Target, an ester cyclase from Halobacteria: MTETNTAQSEQVARDFVAWENGDDSKIDVVSESLDMYNPGLPNGEAHHREEVAAYLYESRAAFPDAAFLIEEIVADDNVILAELTVRGTHQGEFKGIPPTGRRVEFGAMARYVVADGKVEECHVYYDTKTLANQLGLTFPTVLGQLPKLILRKLKAKL

Starting minibinder: EERETLIKFFIKTQKELDKKFKRMVERLIKRGTDPKIIKEAVEEYRKIKKRRLEALKEILKEL

The two are predicted to dock like this:
Amino acid sequence: MTETNTAQSEQVARDFVAWENGDDSKIDVVSESLDMYNPGLPNGEAHHREEVAAYLYESRAAFPDAAFLIEEIVADDNVILAELTVRGTHQGEFKGIPPTGRRVEFGAMARYVVADGKVEECHVYYDTKTLANQLGLTFPTVLGQLPKLILRKLKAKL
Amino acid sequence: EERETLIKFFIKTQKELDKKFKRMVERLIKRGTDPKIIKEAVEEYRKIKKRRLEALKEILKEL
């Protein structure tokens, strides 16, 4: 119930989001044993900083303009709830899917737990169906994209 | 006196947190966020509120 600890933890979470946005200078706020729960991860979770970093690198390759923007934070002590806007343009291969060229922008919720000046736990909540819809990968829109996606996949093999 | 001041402060800060959280939920709803995600946000906030109340009770025991 200390406002000083709350403010410090909030800043750690903001720096963590900056790290996710590509600011490598913020790596010190990321616990080496970070536990992340995120629907975009291969099994929905990752349990080491390097595993999360690899995911972010691959995501950035697919969405070079990816941005995670904090809209609002509710924090008390070492627990932070954040409302995020996620945006990007699908310009590279992502999870085996050739670039669709489509822009995504959707809302997400994240909970961060801070300990010893680092984010040690992160839970991200967003609707993967919304993401898929925005990428044009759900029925029936996907049918109109199949020739282009098949061609791009064949080119990738060459 | 000390006890009452602490309780008034707790109530004031809880109202401020409730107001911020309400704005967060309103924006999520306006953006068409999946109700399941909004429900999870509400449950996480309830945990925060419960933890704050328990912390107050512990402090009041010391007075």

The site lies mostly on the target's strands. Hydrophobic V74, V79, L81 and M109 lie alongside Y125 and R111, with acidic E72, D76, D77, E83 and D127 around them. The binder covers this surface with two helices and their connecting loop. All structures and binding outcomes here are computed, not measured.

## Variant 1: E44Q

Is binding impaired by E44Q? Not at all; it is predicted to improve. On the binder's second helix, E44 packs against the target's L81 and R111 and forms a salt bridge with R111. Glutamine keeps the packing and hydrogen-bonds to R111 instead, while binder R51 loses its salt bridge to D77. A neutral amide may be easier to bury beside L81. E44Q is carried forward.

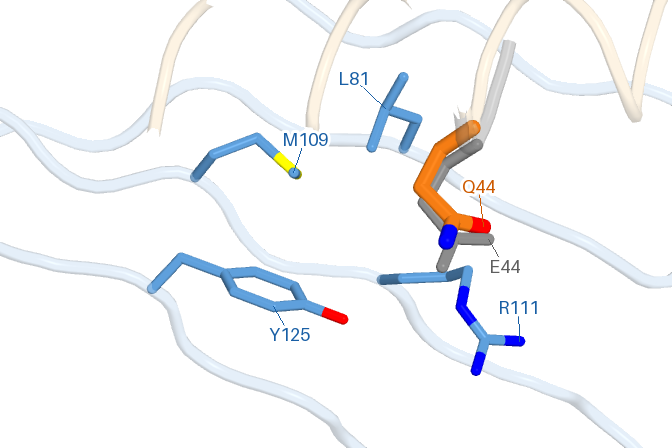
E44Q near target L81, M109, R111 and Y125, with the old side chain gray, the new one orange and target residues blue. In every panel, a dashed line is a polar contact in that particular model; only those that persist from model to model count as bonds in the text.

## Variant 2: L28K

Is L28K worth making? Probably not; predicted binding falls sharply. L28, on the first helix, rests against the target's E83. Lysine might seem a natural partner for that acid, but the variant has no reliable pose, so contacts cannot explain the loss. L28 stays.

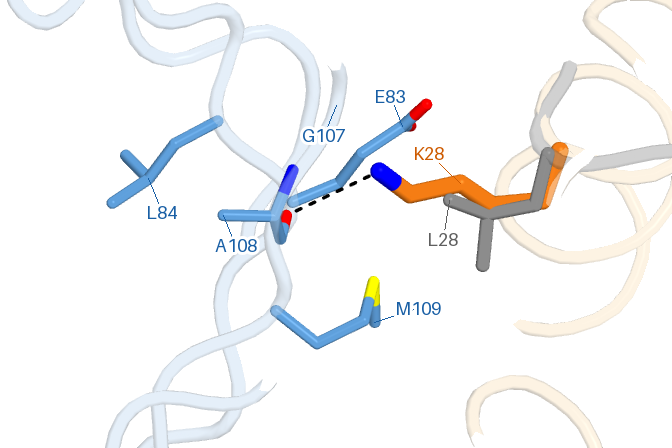
L28K beside target E83, G107, A108 and M109.

## Variant 3: I37L and Q44R

Say we engineer I37L and Q44R into the binder: gain, loss or no real change? A large predicted loss, with no dependable placement of the binder. On the second helix, I37 packs against target Y125, Y126 and D127, and Q44 hydrogen-bonds to R111. Leucine may fit differently, and arginine could repel R111, but neither mutation is tested alone. Both are dropped.

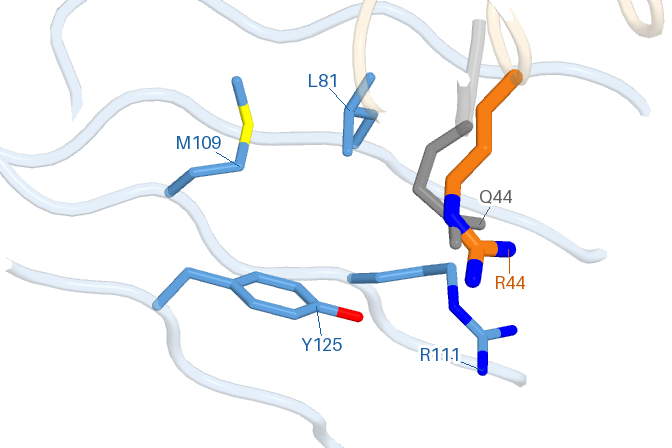
Q44R with target L81, M109, R111 and Y125.

## Variant 4: Y45F

Does Y45F weaken binding? No, the prediction is about the same. Either ring packs from the second helix against the target's V74, suggesting that the hydroxyl contributes little. Y45 is retained.

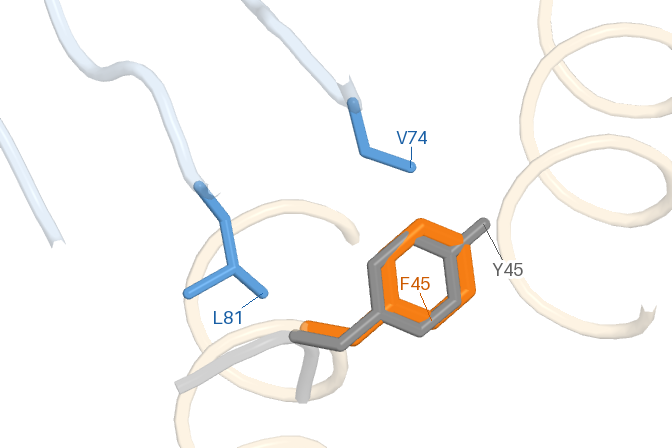
Y45F next to target V74 and L81.

## Variant 5: T33Q

Would T33Q pay off? Probably, yes; a gain in binding is predicted. T33, in the binder's loop, makes no lasting contact with the target. The longer glutamine hydrogen-bonds to the backbone of G107, so bringing the loop into contact there may be what helps. T33Q joins E44Q in the best design so far.

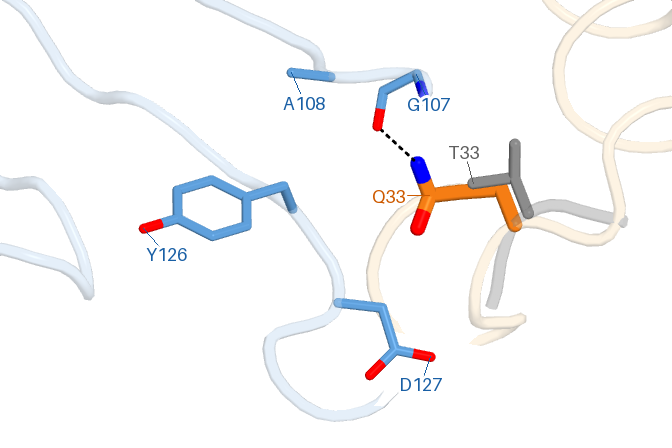
T33Q near target G107, A108, Y126 and D127.

## Variant 6: F9Y and E40N

Suppose we introduce F9Y and E40N: which way does binding move? Down, by prediction. On the first helix, F9 packs against target E3, whereas tyrosine hydrogen-bonds to E3 and touches M1. On the second, asparagine lies against target Y125 just as E40 does. These contacts explain neither the loss nor which mutation causes it. Neither is kept.

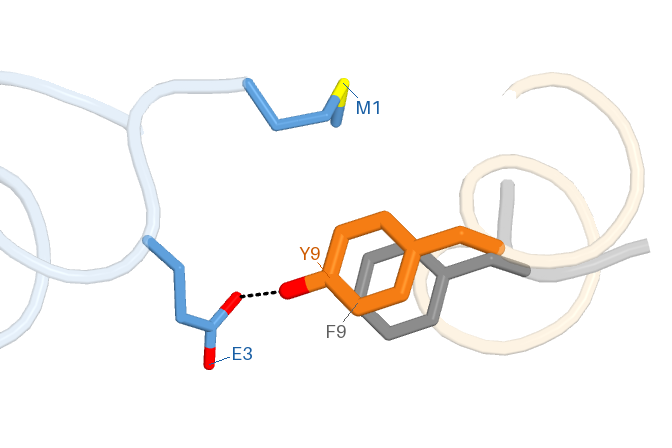
F9Y beside target M1 and E3.

## Variant 7: K20F

Is binding impaired by K20F? Yes, severely in the prediction, and the binder's position becomes uncertain. K20 lies on the first helix against the target's E72. A rigid, uncharged ring plausibly suits this acidic edge less well than a flexible lysine. K20 stays.

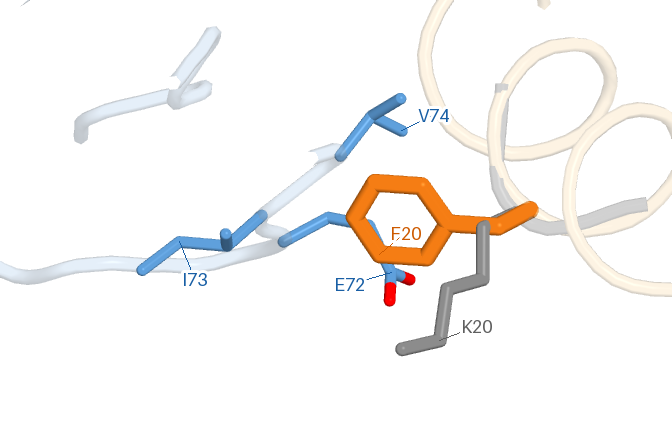
K20F, laid onto the earlier design's pose, with target E72, I73 and V74.

## Variant 8: F21L

Is there a case for F21L? Probably not; predicted binding drops steeply, and no convincing pose emerges. In the best design so far, F21 on the first helix only grazes the target's V74, which hardly explains such a loss. The ring may instead support the binder's own helix packing, and it is retained.

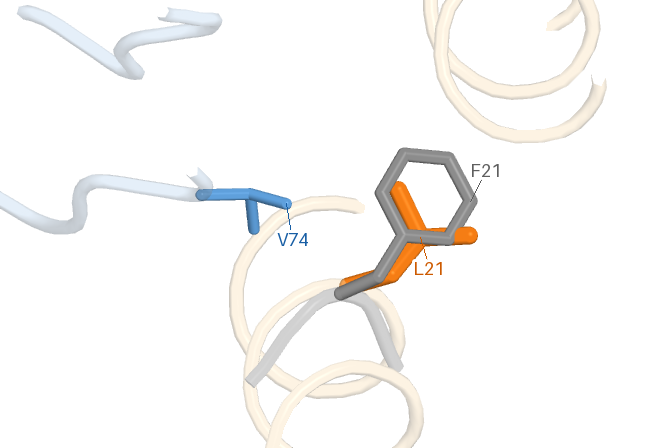
F21L near target V74.

## Variant 9: Q33V

Say we put Q33V in the loop: gain, loss or neither? No real change is expected. Valine packs against target G107 in place of glutamine's backbone hydrogen bond. Meanwhile, binder K20 trades packing on E72 for a hydrogen bond to the I73 backbone, M24 meets I73, and L28 meets E83. The hydrogen bond to G107 thus seems replaceable by other contacts. Q33 remains.

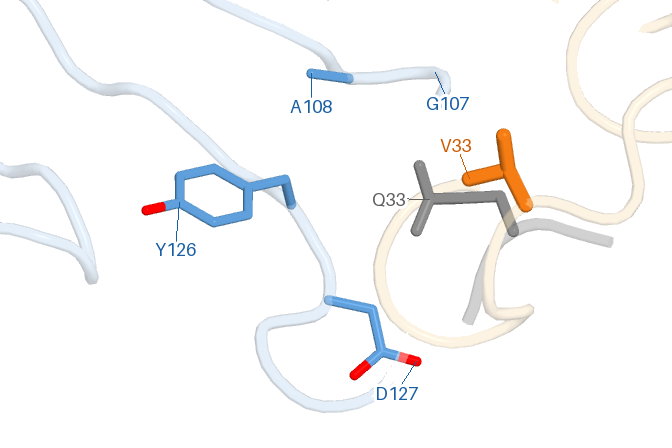
Q33V with target G107, A108, Y126 and D127.

## Variant 10: R27K

Does R27K harm binding? No, it is predicted to hold steady. From the first helix, R27 forms salt bridges with target E72 and E83. Lysine keeps the bridge to E72, still packs on E83 and hydrogen-bonds to the E71 backbone, while neighboring contacts shift. Either positive side chain appears to suit this acidic patch. R27 is kept.

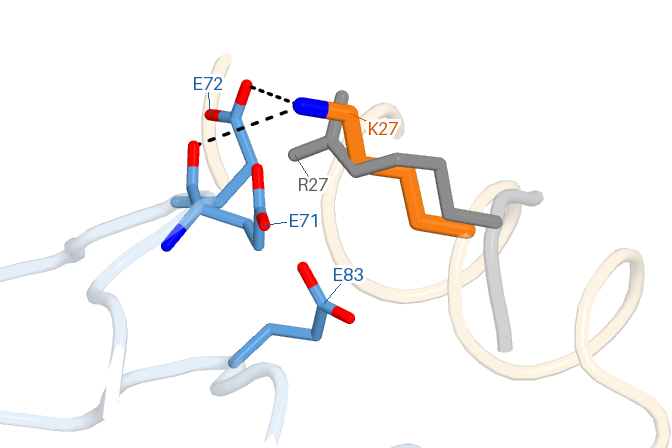
R27K among target E71, E72 and E83.

## Variant 11: K20R and I48Y

Are K20R and I48Y worth making together? Probably not; a steep fall in binding is predicted, without a trustworthy pose. K20 lies against target E72, and I48 packs from the second helix onto V79 and L81. Arginine preserves the charge, while tyrosine may crowd the hydrophobic patch, but their effects cannot be separated. Both are discarded.

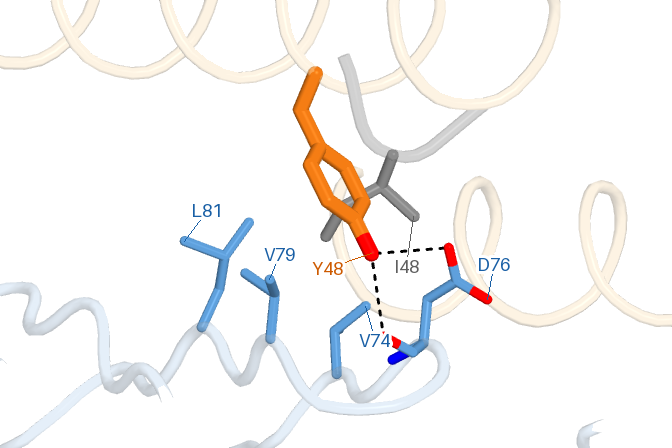
I48Y beside target V74, D76, V79 and L81.

## Variant 12: I48M

Suppose we try I48M: what happens to binding? A gain is predicted. Methionine keeps isoleucine's contacts with target V79 and L81 and extends to V74, A75 and D76, while binder Y45 now reaches L81. A flexible, unbranched side chain probably follows this surface more closely. I48M is carried forward with E44Q and T33Q.

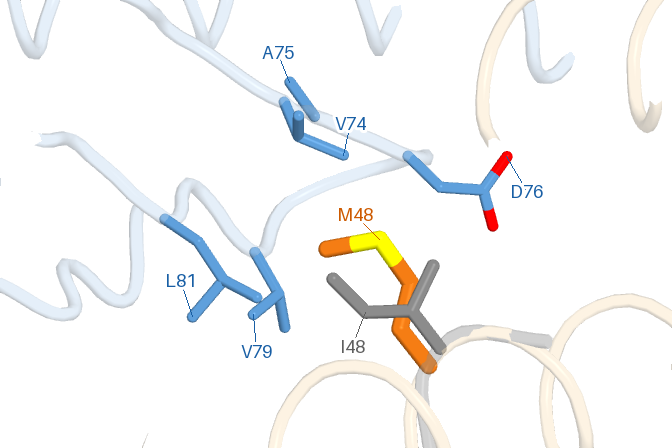
I48M against target V74, A75, D76, V79 and L81.

## Variant 13: Q44E

Is binding impaired by reverting with Q44E? Yes, the prediction worsens. Glutamate still packs on target L81 and R111 and turns the hydrogen bond to R111 back into a salt bridge. As in the first variant, the amide fares better, perhaps because ion pairing does not repay the cost of partly burying a charge. Q44 stays.

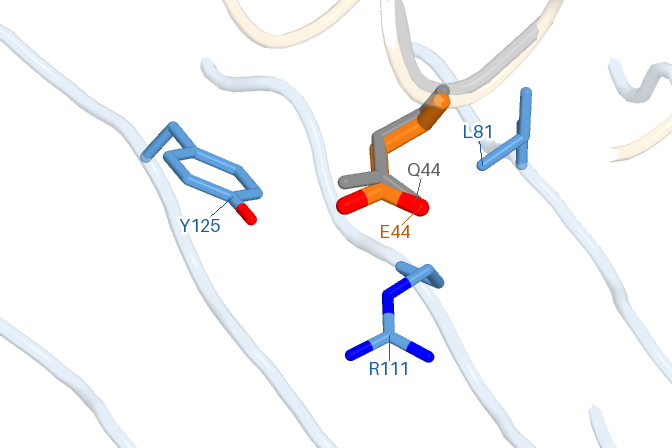
Q44E near target L81, R111 and Y125.

## Variant 14: R23Y and E40R

Would R23Y with E40R be worthwhile? Probably not; binding is predicted to fall a long way. On the first helix, R23 forms a salt bridge with target E72, which tyrosine merely brushes. Position 40 packs on Y125 with either side chain. Binder R27 also loses its bridge to E72, although R31 gains one to E83. Leaving E72 without these partners may be costly, but E40R could contribute too. Neither is adopted.

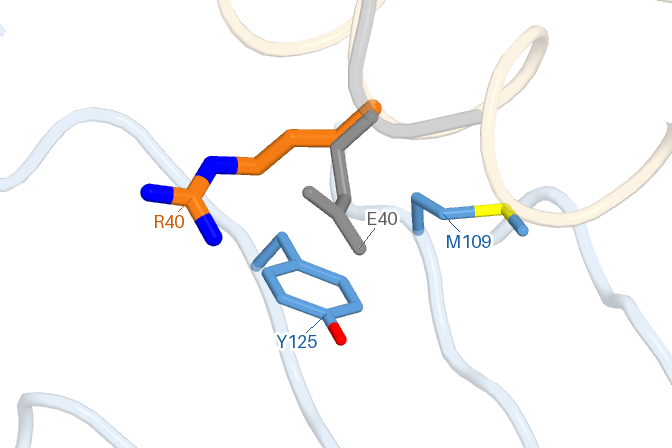
E40R beside target M109 and Y125.

## Variant 15: Q33S and M48Y

Say we engineer Q33S and M48Y: gain, loss or no real change? A large predicted loss, with the binding pose unresolved. Serine may be too short for Q33's hydrogen bond to target G107, and tyrosine too bulky for M48's place against V74, V79 and L81. Both variants with Y48 fare badly, which casts suspicion on it, though each has another mutation. Q33 and M48 remain.

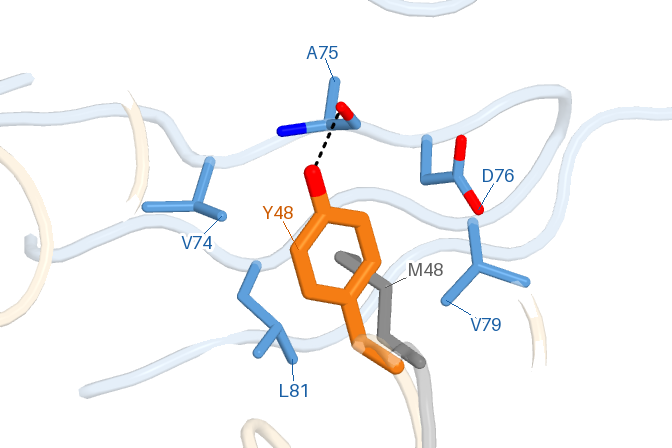
M48Y with target V74, A75, D76, V79 and L81.

## Variant 16: L28R and R31A

Do L28R and R31A weaken binding? Yes, greatly, according to the prediction. On the first helix, L28 only skims target E83 and A108, whereas arginine packs on E83 and M109 and forms a salt bridge with E83. Alanine gives up R31's hydrogen bond and packing with T85. That loss may matter, but L28K also fares badly alone, so a positive charge at 28 may itself be unwelcome. Both mutations are dropped.

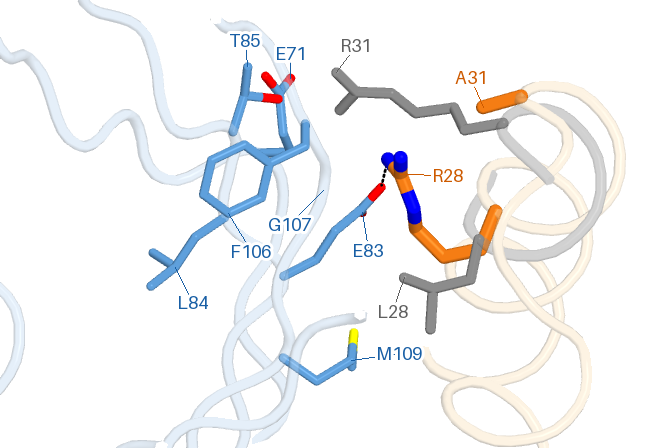
L28R and R31A near target E83, T85, G107 and M109.

## Variant 17: A41I and A55R

Are A41I and A55R worth adding? Probably, yes; a large gain in binding is predicted. Both sit on the second helix. A41 touches target M109, and isoleucine reaches Y125 as well. A55 has no stable target contact, whereas arginine forms a salt bridge with D76 and packs on T2. Binder K20 also gains a hydrogen bond to the I73 backbone, and L28 meets G107, though Q44 leaves L81. Fuller hydrophobic packing and the added charge pair could both help; neither is tested alone. Both are kept.

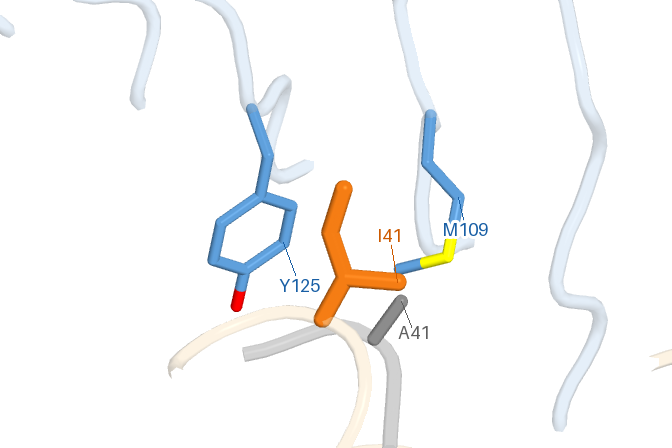
A41I against target M109 and Y125.

## What this target wants

The best design overall carries T33Q, A41I, E44Q, I48M and A55R. Its interface is modelled with confidence, and its predicted binding is far better than that of the starting design.

Final sequence: EERETLIKFFIKTQKELDKKFKRMVERLIKRGQDPKIIKEIVEQYRKMKKRRLERLKEILKEL

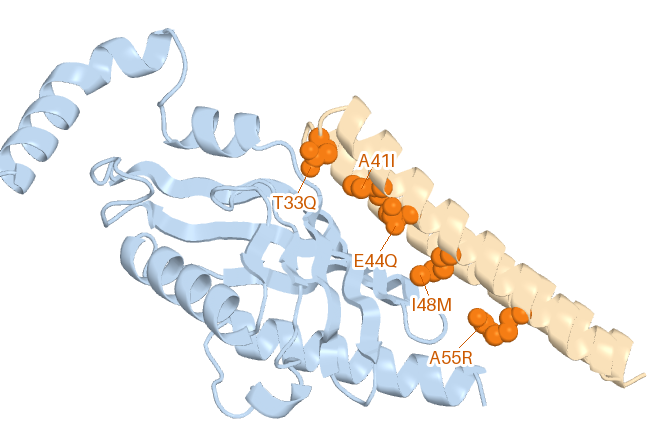
The final complex, with the target pale blue, the binder pale orange and side chains that differ from the start as orange spheres.

The predictions favor a hydrophobic center: binder M24, I37, I41, Y45 and M48 cover target V74, V79, L81, M109 and Y125. Flexible methionine suits position 48, and either tyrosine or phenylalanine serves at 45. Position 44 prefers neutral glutamine to glutamate, even facing R111. In the loop, glutamine or valine at 33 reaches G107.

Around that center, they favor positive residues facing the target's acids: K20, R23 and arginine or lysine at 27 near E72, R31 by T85 and E105, and R51, R52 and R55 by D76 and D77.

They disfavor phenylalanine at 20, leucine at 21 and lysine at 28. Tyrosine at 23 or 48, arginine at 28 or 44, and removal of R31 are also suspect, though seen only in paired mutations. A new salt bridge or hydrogen bond does not by itself ensure better predicted binding.